Sequence changes in a minibinder against a Sphingobacteriales sorting domain protein

The target is the secretion system C-terminal sorting domain-containing protein of Sphingobacteriales bacterium UPWRP_1, possibly represented here by a single domain.

Target sequence: MGNIQNPVTFYNALGIYTVTLTVTDANGCVRTGTRTLEVVSNIGIDNAQNSSLLNIAPNPSKGLFNISYPFSDNRQVTLRVFDAVGKEVYFNRQDVSGGYNHALNLEGNPTGIYFVTLSAGSDMITRKVILN

Starting binder sequence: GPLPFSKEDEKKTKKIVLKYVKENADKLKVPPKSRASMSDEDVVLLFSFYSPDNEGKKGIPIIIFEAVKISENTVKLTIYYGGKEEEKIVKLN

A model of the two together, with the target as the first chain:
Amino acid sequence: MGNIQNPVTFYNALGIYTVTLTVTDANGCVRTGTRTLEVVSNIGIDNAQNSSLLNIAPNPSKGLFNISYPFSDNRQVTLRVFDAVGKEVYFNRQDVSGGYNHALNLEGNPTGIYFVTLSAGSDMITRKVILN
Amino acid sequence: GPLPFSKEDEKKTKKIVLKYVKENADKLKVPPKSRASMSDEDVVLLFSFYSPDNEGKKGIPIIIFEAVKISENTVKLTIYYGGKEEEKIVKLN
Repeated sequence: MGNIQNPVTFYNALGIYTVTLTVTDANGCVRTGTRTLEVVSNIGIDNAQNSSLLNIAPNPSKGLFNISYPFSDNRQVTLRVFDAVGKEVYFNRQDVSGGYNHALNLEGNPTGIYFVTLSAGSDMITRKVILN
Repeated sequence: GPLPFSKEDEKKTKKIVLKYVKENADKLKVPPKSRASMSDEDVVLLFSFYSPDNEGKKGIPIIIFEAVKISENTVKLTIYYGGKEEEKIVKLN
């Protein structure tokens, strides 16, 4: 009884991949082959459809940002906020119906630039906000 | 003031940003399985690179390119990564 397993691929942004093939024959003997493939990176940049519908106000703000994003169906919405060094400082995920409305509170964080990302279904939108 | 991006300008700018990321991946420390999107607000394009799987993990989970068209053939990129901010002037060809 022979098996072919293609279990593990390792990916990075440079398009360097390790492919491991494991084959088990009918007697239970296992052979493993490993090869490294270098391919051109397949990272694409998606246009955020409906990006203009995301509203974050006020901006700048002293700590409270009202976020709205309209849609009519039920979606899981993930809101993440990153500071200027790329550290995540806020996370919220919830299932919502008929649009997203959220009061983001960043009070107590240092003044400066923050990046707000919103994922809702296949939409991924980023905004620069200023805490002052 | 900044100029609006045409659809052709957006396409060219995407190619430039993606090329820069590929050529500078070590410097930028782009996480594996990163997603990338372009978002526009007014006359600014934001390109974000982050991995959804890095939720709550230490490290640099997001890289940002802020693109502003400063002339008919020239875009200023501001790149935020790893606590650094760099500017590049690039030409649209």

All structures and binding outcomes below come from computation, and none has been measured.

The first mutant combines S37→N and E41→L, and predicted binding drops sharply. Both positions lie in the binder's first strand, where S37 packs against target M124 and hydrogen bonds to its backbone, while E41 forms a salt bridge with target R127. Leucine cannot supply that charge pairing. The mutant has no reliably modelled pose, however, and the loss cannot be divided between the changes. The starting design remains the current lead.

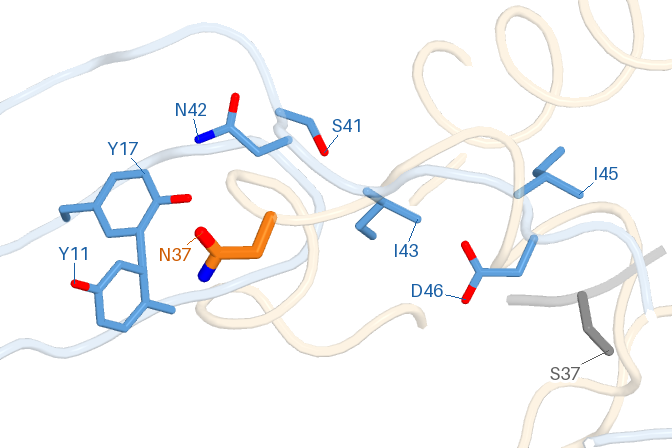
S37→N overlaid on the earlier design's pose near target Y11, Y17, I43, I45 and D46, with the old side chain gray, the new one orange and target residues blue. In every panel, a dashed line is a polar contact in that particular model; some don't hold up in repeat predictions, and the text doesn't count them.

D26→E, in the binder's first helix, seems to enhance predicted affinity. The change keeps the negative charge and lengthens the side chain by one methylene group. Neither residue makes a persistent contact with the target, so the contacts do not explain the gain. This mutant becomes the current lead.

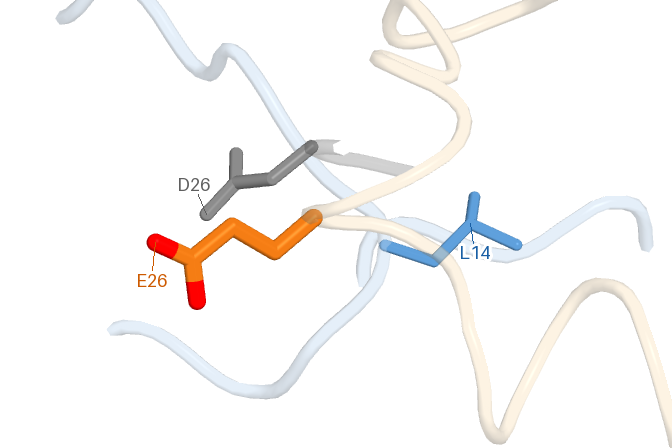
D26→E, shown with target L14.

A mutant carrying F49→L and Y80→D is compared with the current lead, and its predicted binding is judged far worse. Binder F49, in the second strand, rests against target I45, and binder Y80, in the fourth, against target I113 and F115. The mutant cannot be placed on the target with confidence. Removing both rings and putting a charge beside hydrophobic residues is a plausible cause, though neither change is tested alone.

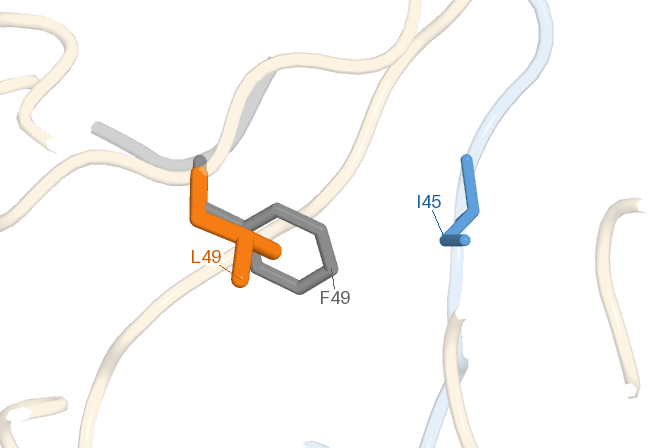
F49→L overlaid on the earlier design's pose, with target I45.

With E41→L alone, affinity for the target is expected to decrease. The leucine still packs against target R127 from the first strand, but the salt bridge is gone, which suggests that this site needs a complementary charge as well as contact. The loss is smaller than in the first mutant, hinting that S37→N also did harm there, although the two mutants have different parents.

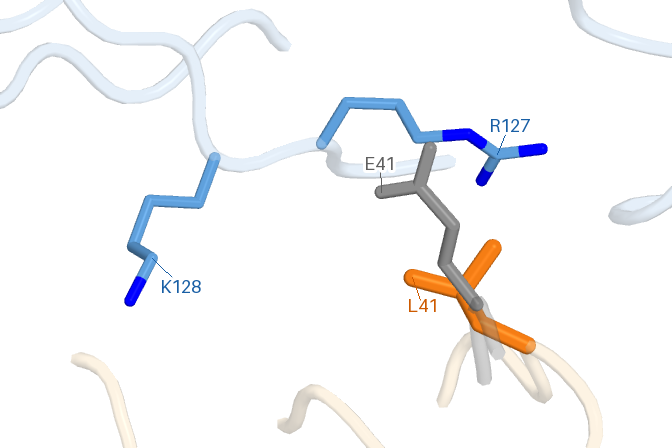
E41→L, shown with target R127 and K128.

The V21→K mutant is set against the current lead, and its modelled binding is found to be inferior. This position in the first helix has no lasting target contact as either residue. The pose nevertheless shifts: binder K14 loses its hydrogen bonds to target N47 and the I45 backbone, and binder V17 leaves I45. A long, charged side chain may disturb how the helix sits and so weaken its neighbours' contacts.

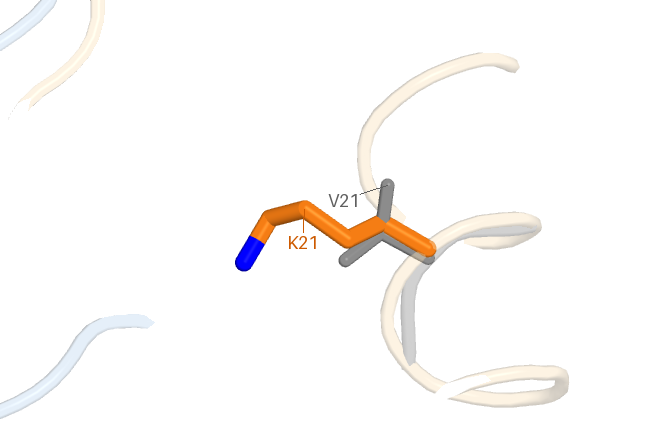
V21→K with the old binder overlaid on the new pose and no target residue near enough to draw.

Taken together, I60→T and Y80→A amount to a large loss for predicted binding. Binder I60 lies in a loop and packs against target F82, while binder Y80 covers target I113 and F115. Both replacements offer less hydrophobic surface, and no dependable pose emerges. Both mutants lacking the Y80 ring fare very poorly, which suggests that it matters, but each also carries another change.

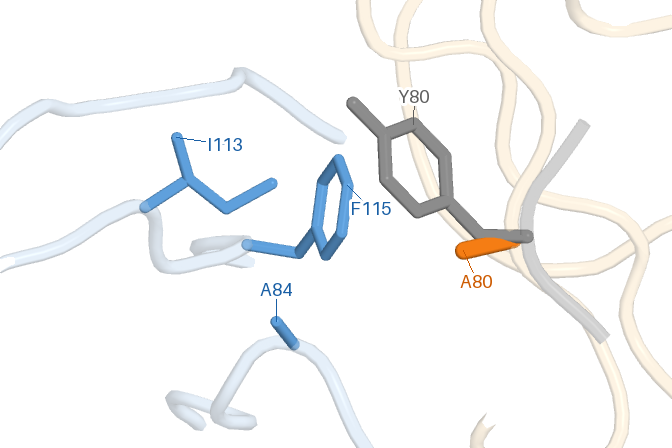
Y80→A overlaid on the earlier design's pose, with target A84, I113 and F115.

With L18→S, predicted binding goes down. Leucine reaches from the first helix to pack against target I45, whereas the small, polar serine only grazes I43 and I45. Binder R35 and S37 gain hydrogen bonds to the target backbone at S122 and M124, but these apparently do not make up for the lost hydrophobic packing.

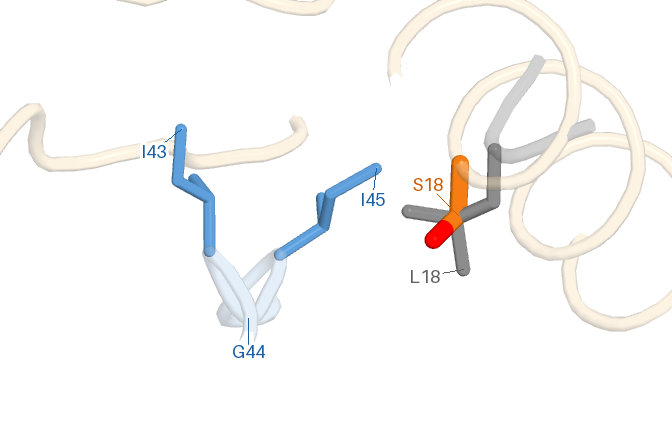
L18→S, shown with target I43, G44 and I45.

The pair I60→P and I64→Y seems to raise predicted affinity. Proline keeps the loop's contact with target F82 and may stiffen the backbone. In the third strand, tyrosine retains the packing of isoleucine against target F115 and extends it to T126. Binder Y80 also gains packing and a hydrogen bond with target K128. Broader coverage of the target's strands may account for the gain, though neither change can be credited alone. Both are carried into the current lead.

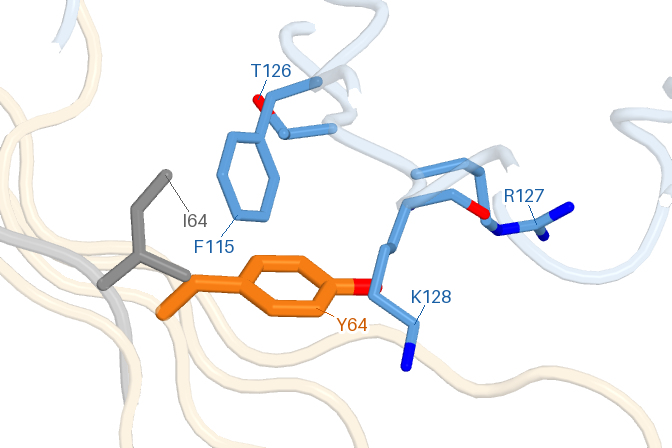
I64→Y, shown with target F115, T126, R127 and K128.

S39→F is assessed against this lead, and its predicted binding is judged better. Serine in the first strand only brushes target A48, S51, I125 and T126, while phenylalanine packs against all of them, apparently filling spare room. Elsewhere, binder E55 and K57 form salt bridges with target R80 and D46, respectively, and K57 packs against M124. Binder Y50 gives up its contact with target M124, and binder P61 its contact with F82. The mutant becomes the current lead.

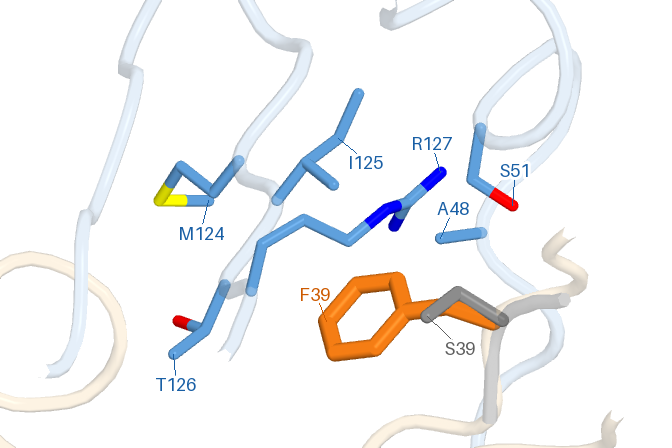
S39→F, shown with target A48, S51, M124, I125, T126 and R127.

With E41→Y, predicted affinity is likely to fall steeply. The change removes the first-strand carboxylate that pairs with target R127, and the model finds no convincing pose. Both neutral replacements at this position do worse than glutamate, consistent with a need for the charge. The bulk of the ring may add to the penalty.

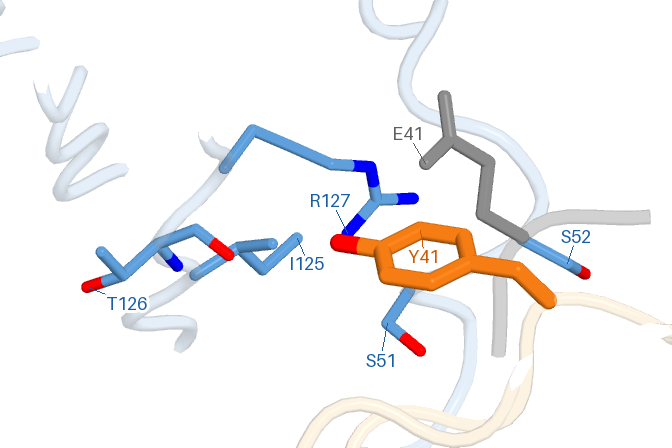
E41→Y overlaid on the earlier design's pose, with target S51, S52, I125, T126 and R127.

Set against the current lead, the P60→K mutant is found to be far inferior in modelled binding. Proline in this loop packs against target F82 and G86, and lysine keeps only F82. The pose moves, the salt bridges from binder E55 and K57 break, and binder F39 loses target T126, although binder Y50 and P61 gain contacts. Since isoleucine served here in earlier leads, the site may favor a nonpolar residue over a flexible, charged one.

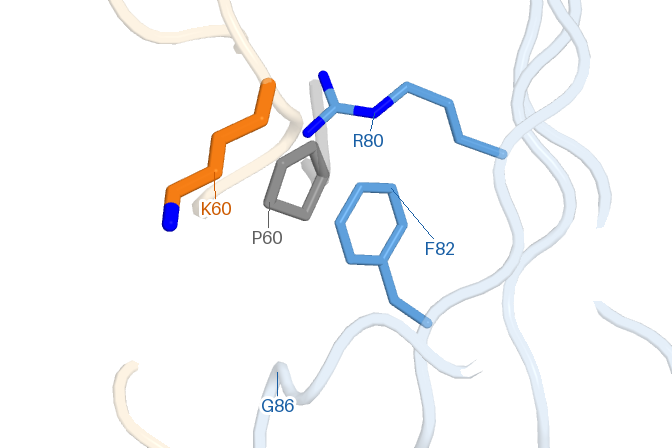
P60→K, shown with target R80, F82 and G86.

K57→S comes out as a loss for predicted binding. This loop lysine forms a salt bridge with target D46 and packs against M124, whereas serine, short and uncharged, holds no stable contact. Binder A25, V30 and P32 pick up contacts around target N12 and L14, but these do not appear to replace what the lysine supplies.

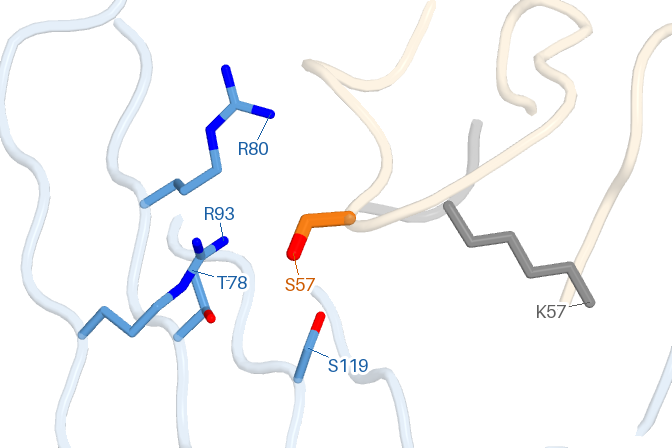
K57→S with the old binder overlaid on the new pose, alongside target T78, R80, R93 and S119.

When A25→V is introduced, binding goes down in the model. Alanine in the first helix fits against target N12 and A13, while valine meets target V40 instead, in a shifted pose. Binder Y50 regains target M124, but binder K57 loses it, and the E55 and K57 salt bridges disappear. The branched side chain may be too bulky for the close approach that alanine allows.

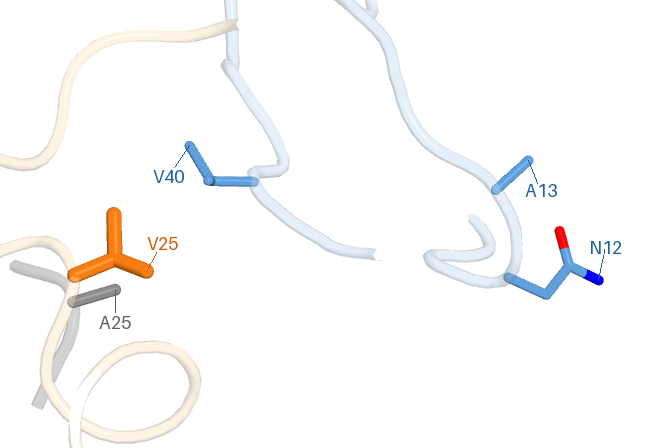
A25→V, shown with target N12, A13 and V40.

F39→P combined with K58→R seems to diminish predicted affinity greatly. Proline makes only glancing contact with target A48, S51 and R127 in place of the phenylalanine's broad packing, and it removes a backbone NH from the first strand. In the loop, arginine keeps the contact with target M124 but trades a backbone hydrogen bond to target R80 for a salt bridge with D46. The binder shifts, gaining contacts through R35 and A36 while losing the E55 and K57 salt bridges. The missing ring is a plausible cause, but the changes are not separated.

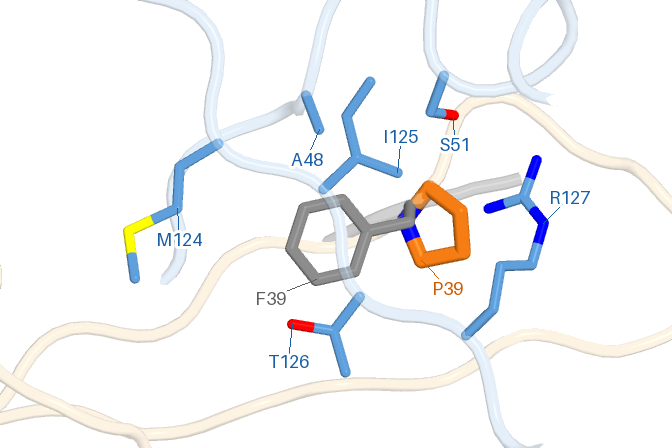
F39→P, shown with target A48, S51, M124, I125, T126 and R127.

A mutant with E26→R and F49→N is weighed against the current lead, and its predicted binding is judged much worse. In the lead, binder E26 in the first helix lightly touches target Y11, and F49 in the second strand just reaches target I43 and I45. Such light contacts do little to explain why the mutant lacks a credible pose. Either the charge reversal or the loss of a ring that may support the binder's own fold could be responsible.

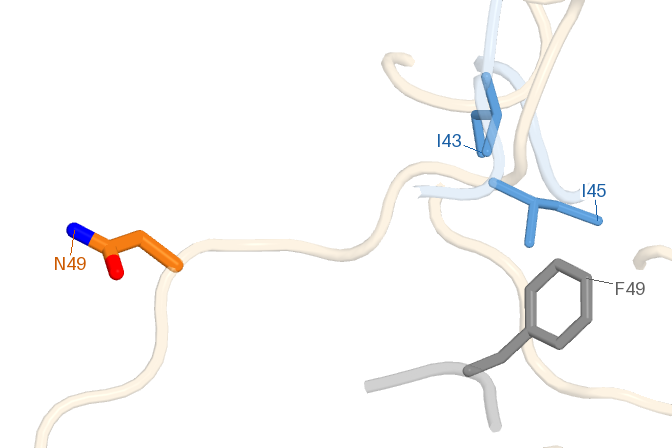
F49→N overlaid on the earlier design's pose, with target I43 and I45.

With M38→I, affinity is expected to decrease greatly. Methionine in the first strand forms backbone hydrogen bonds with target D46 and A48. Isoleucine keeps the bond to D46 and packs against target I45 and N47, but loses the bond to A48. Binder A36 and Y50 gain contacts, while the E55 and K57 salt bridges and the hydrogen bond from binder Y64 to the target T126 backbone are lost. Branching close to the backbone may distort the pairing of the two chains.

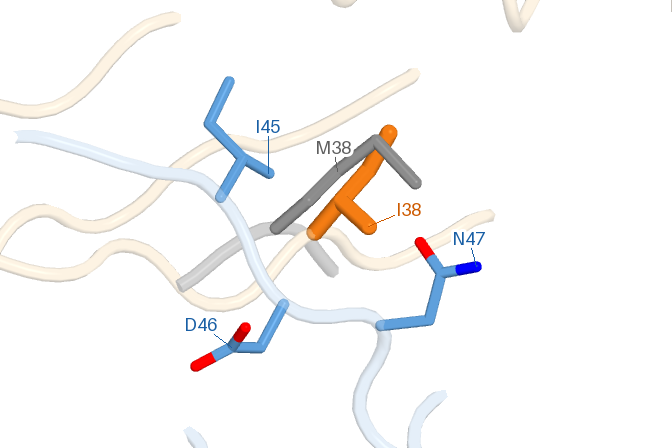
M38→I, shown with target I45, D46 and N47.

The mutant bearing L18→F and K22→E is set against the current lead, and its modelled binding is found to be far inferior. Both changes are in the first helix. Phenylalanine lies against target E38 and V40 instead of the leucine's partners I43 and I45, and glutamate loses the lysine's packing on target L14. In the displaced pose, binder K14 and A36 also leave target I45, and K14 loses its hydrogen bond to N47. The ring may be too large for the site, although the charge reversal could contribute as well.

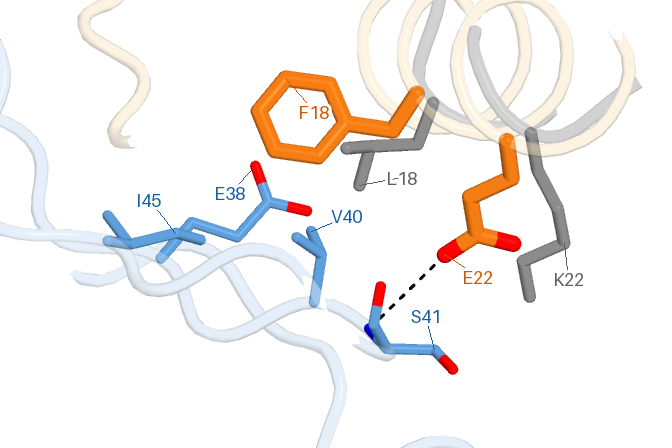
L18→F and K22→E with the old binder overlaid on the new pose, alongside target E38, V40, S41 and I45.

The best design overall carries D26→E, S39→F, I60→P and I64→Y. Its predicted binding is far better than that of the starting design, and its interface is modelled with confidence.

Final binder sequence: GPLPFSKEDEKKTKKIVLKYVKENAEKLKVPPKSRASMFDEDVVLLFSFYSPDNEGKKGPPIIYFEAVKISENTVKLTIYYGGKEEEKIVKLN

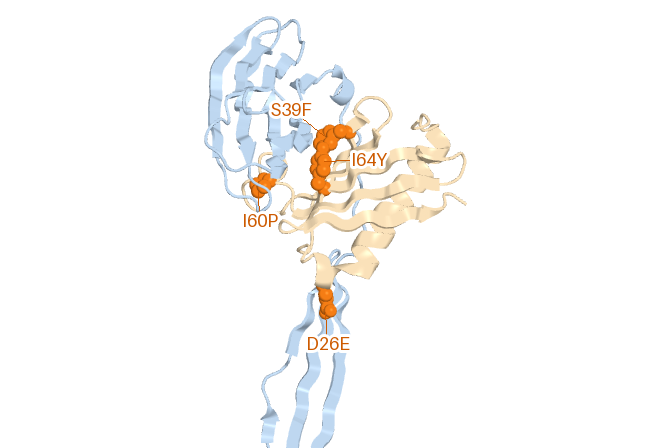
The final complex, with the target pale blue, the binder pale orange and side chains that differ from the start as orange spheres.

The predictions favor a binder that holds both the target's I43 to A48 loop and the neighbouring strand surface. At the loop, they favor leucine at binder position 18 against target I43 and I45, supported by K14, and methionine at 38, whose backbone pairs with target D46 and A48. A small alanine at binder 25 suits target N12 and A13. Toward the strands, phenylalanine at binder 39 fills the space beside target I125 and T126. Proline at binder 60 against target F82 and tyrosine at 64 against F115 are favored as a pair, and binder Y80 covers target I113, F115 and K128.

The favored charges are glutamate at binder 41 for target R127 and lysine at 57 for target D46. Binder E55 and E66 also pair with target R80 and K128, though neither is varied, and the preference for glutamate at binder 26 remains unexplained. The predictions argue against neutralizing binder positions 41 or 57, placing lysine at 21 or 60, shrinking 18 to serine, or introducing β-branched residues at 25 or 38. Replacing F49 or Y80 also looks risky, although that evidence comes only from double mutants.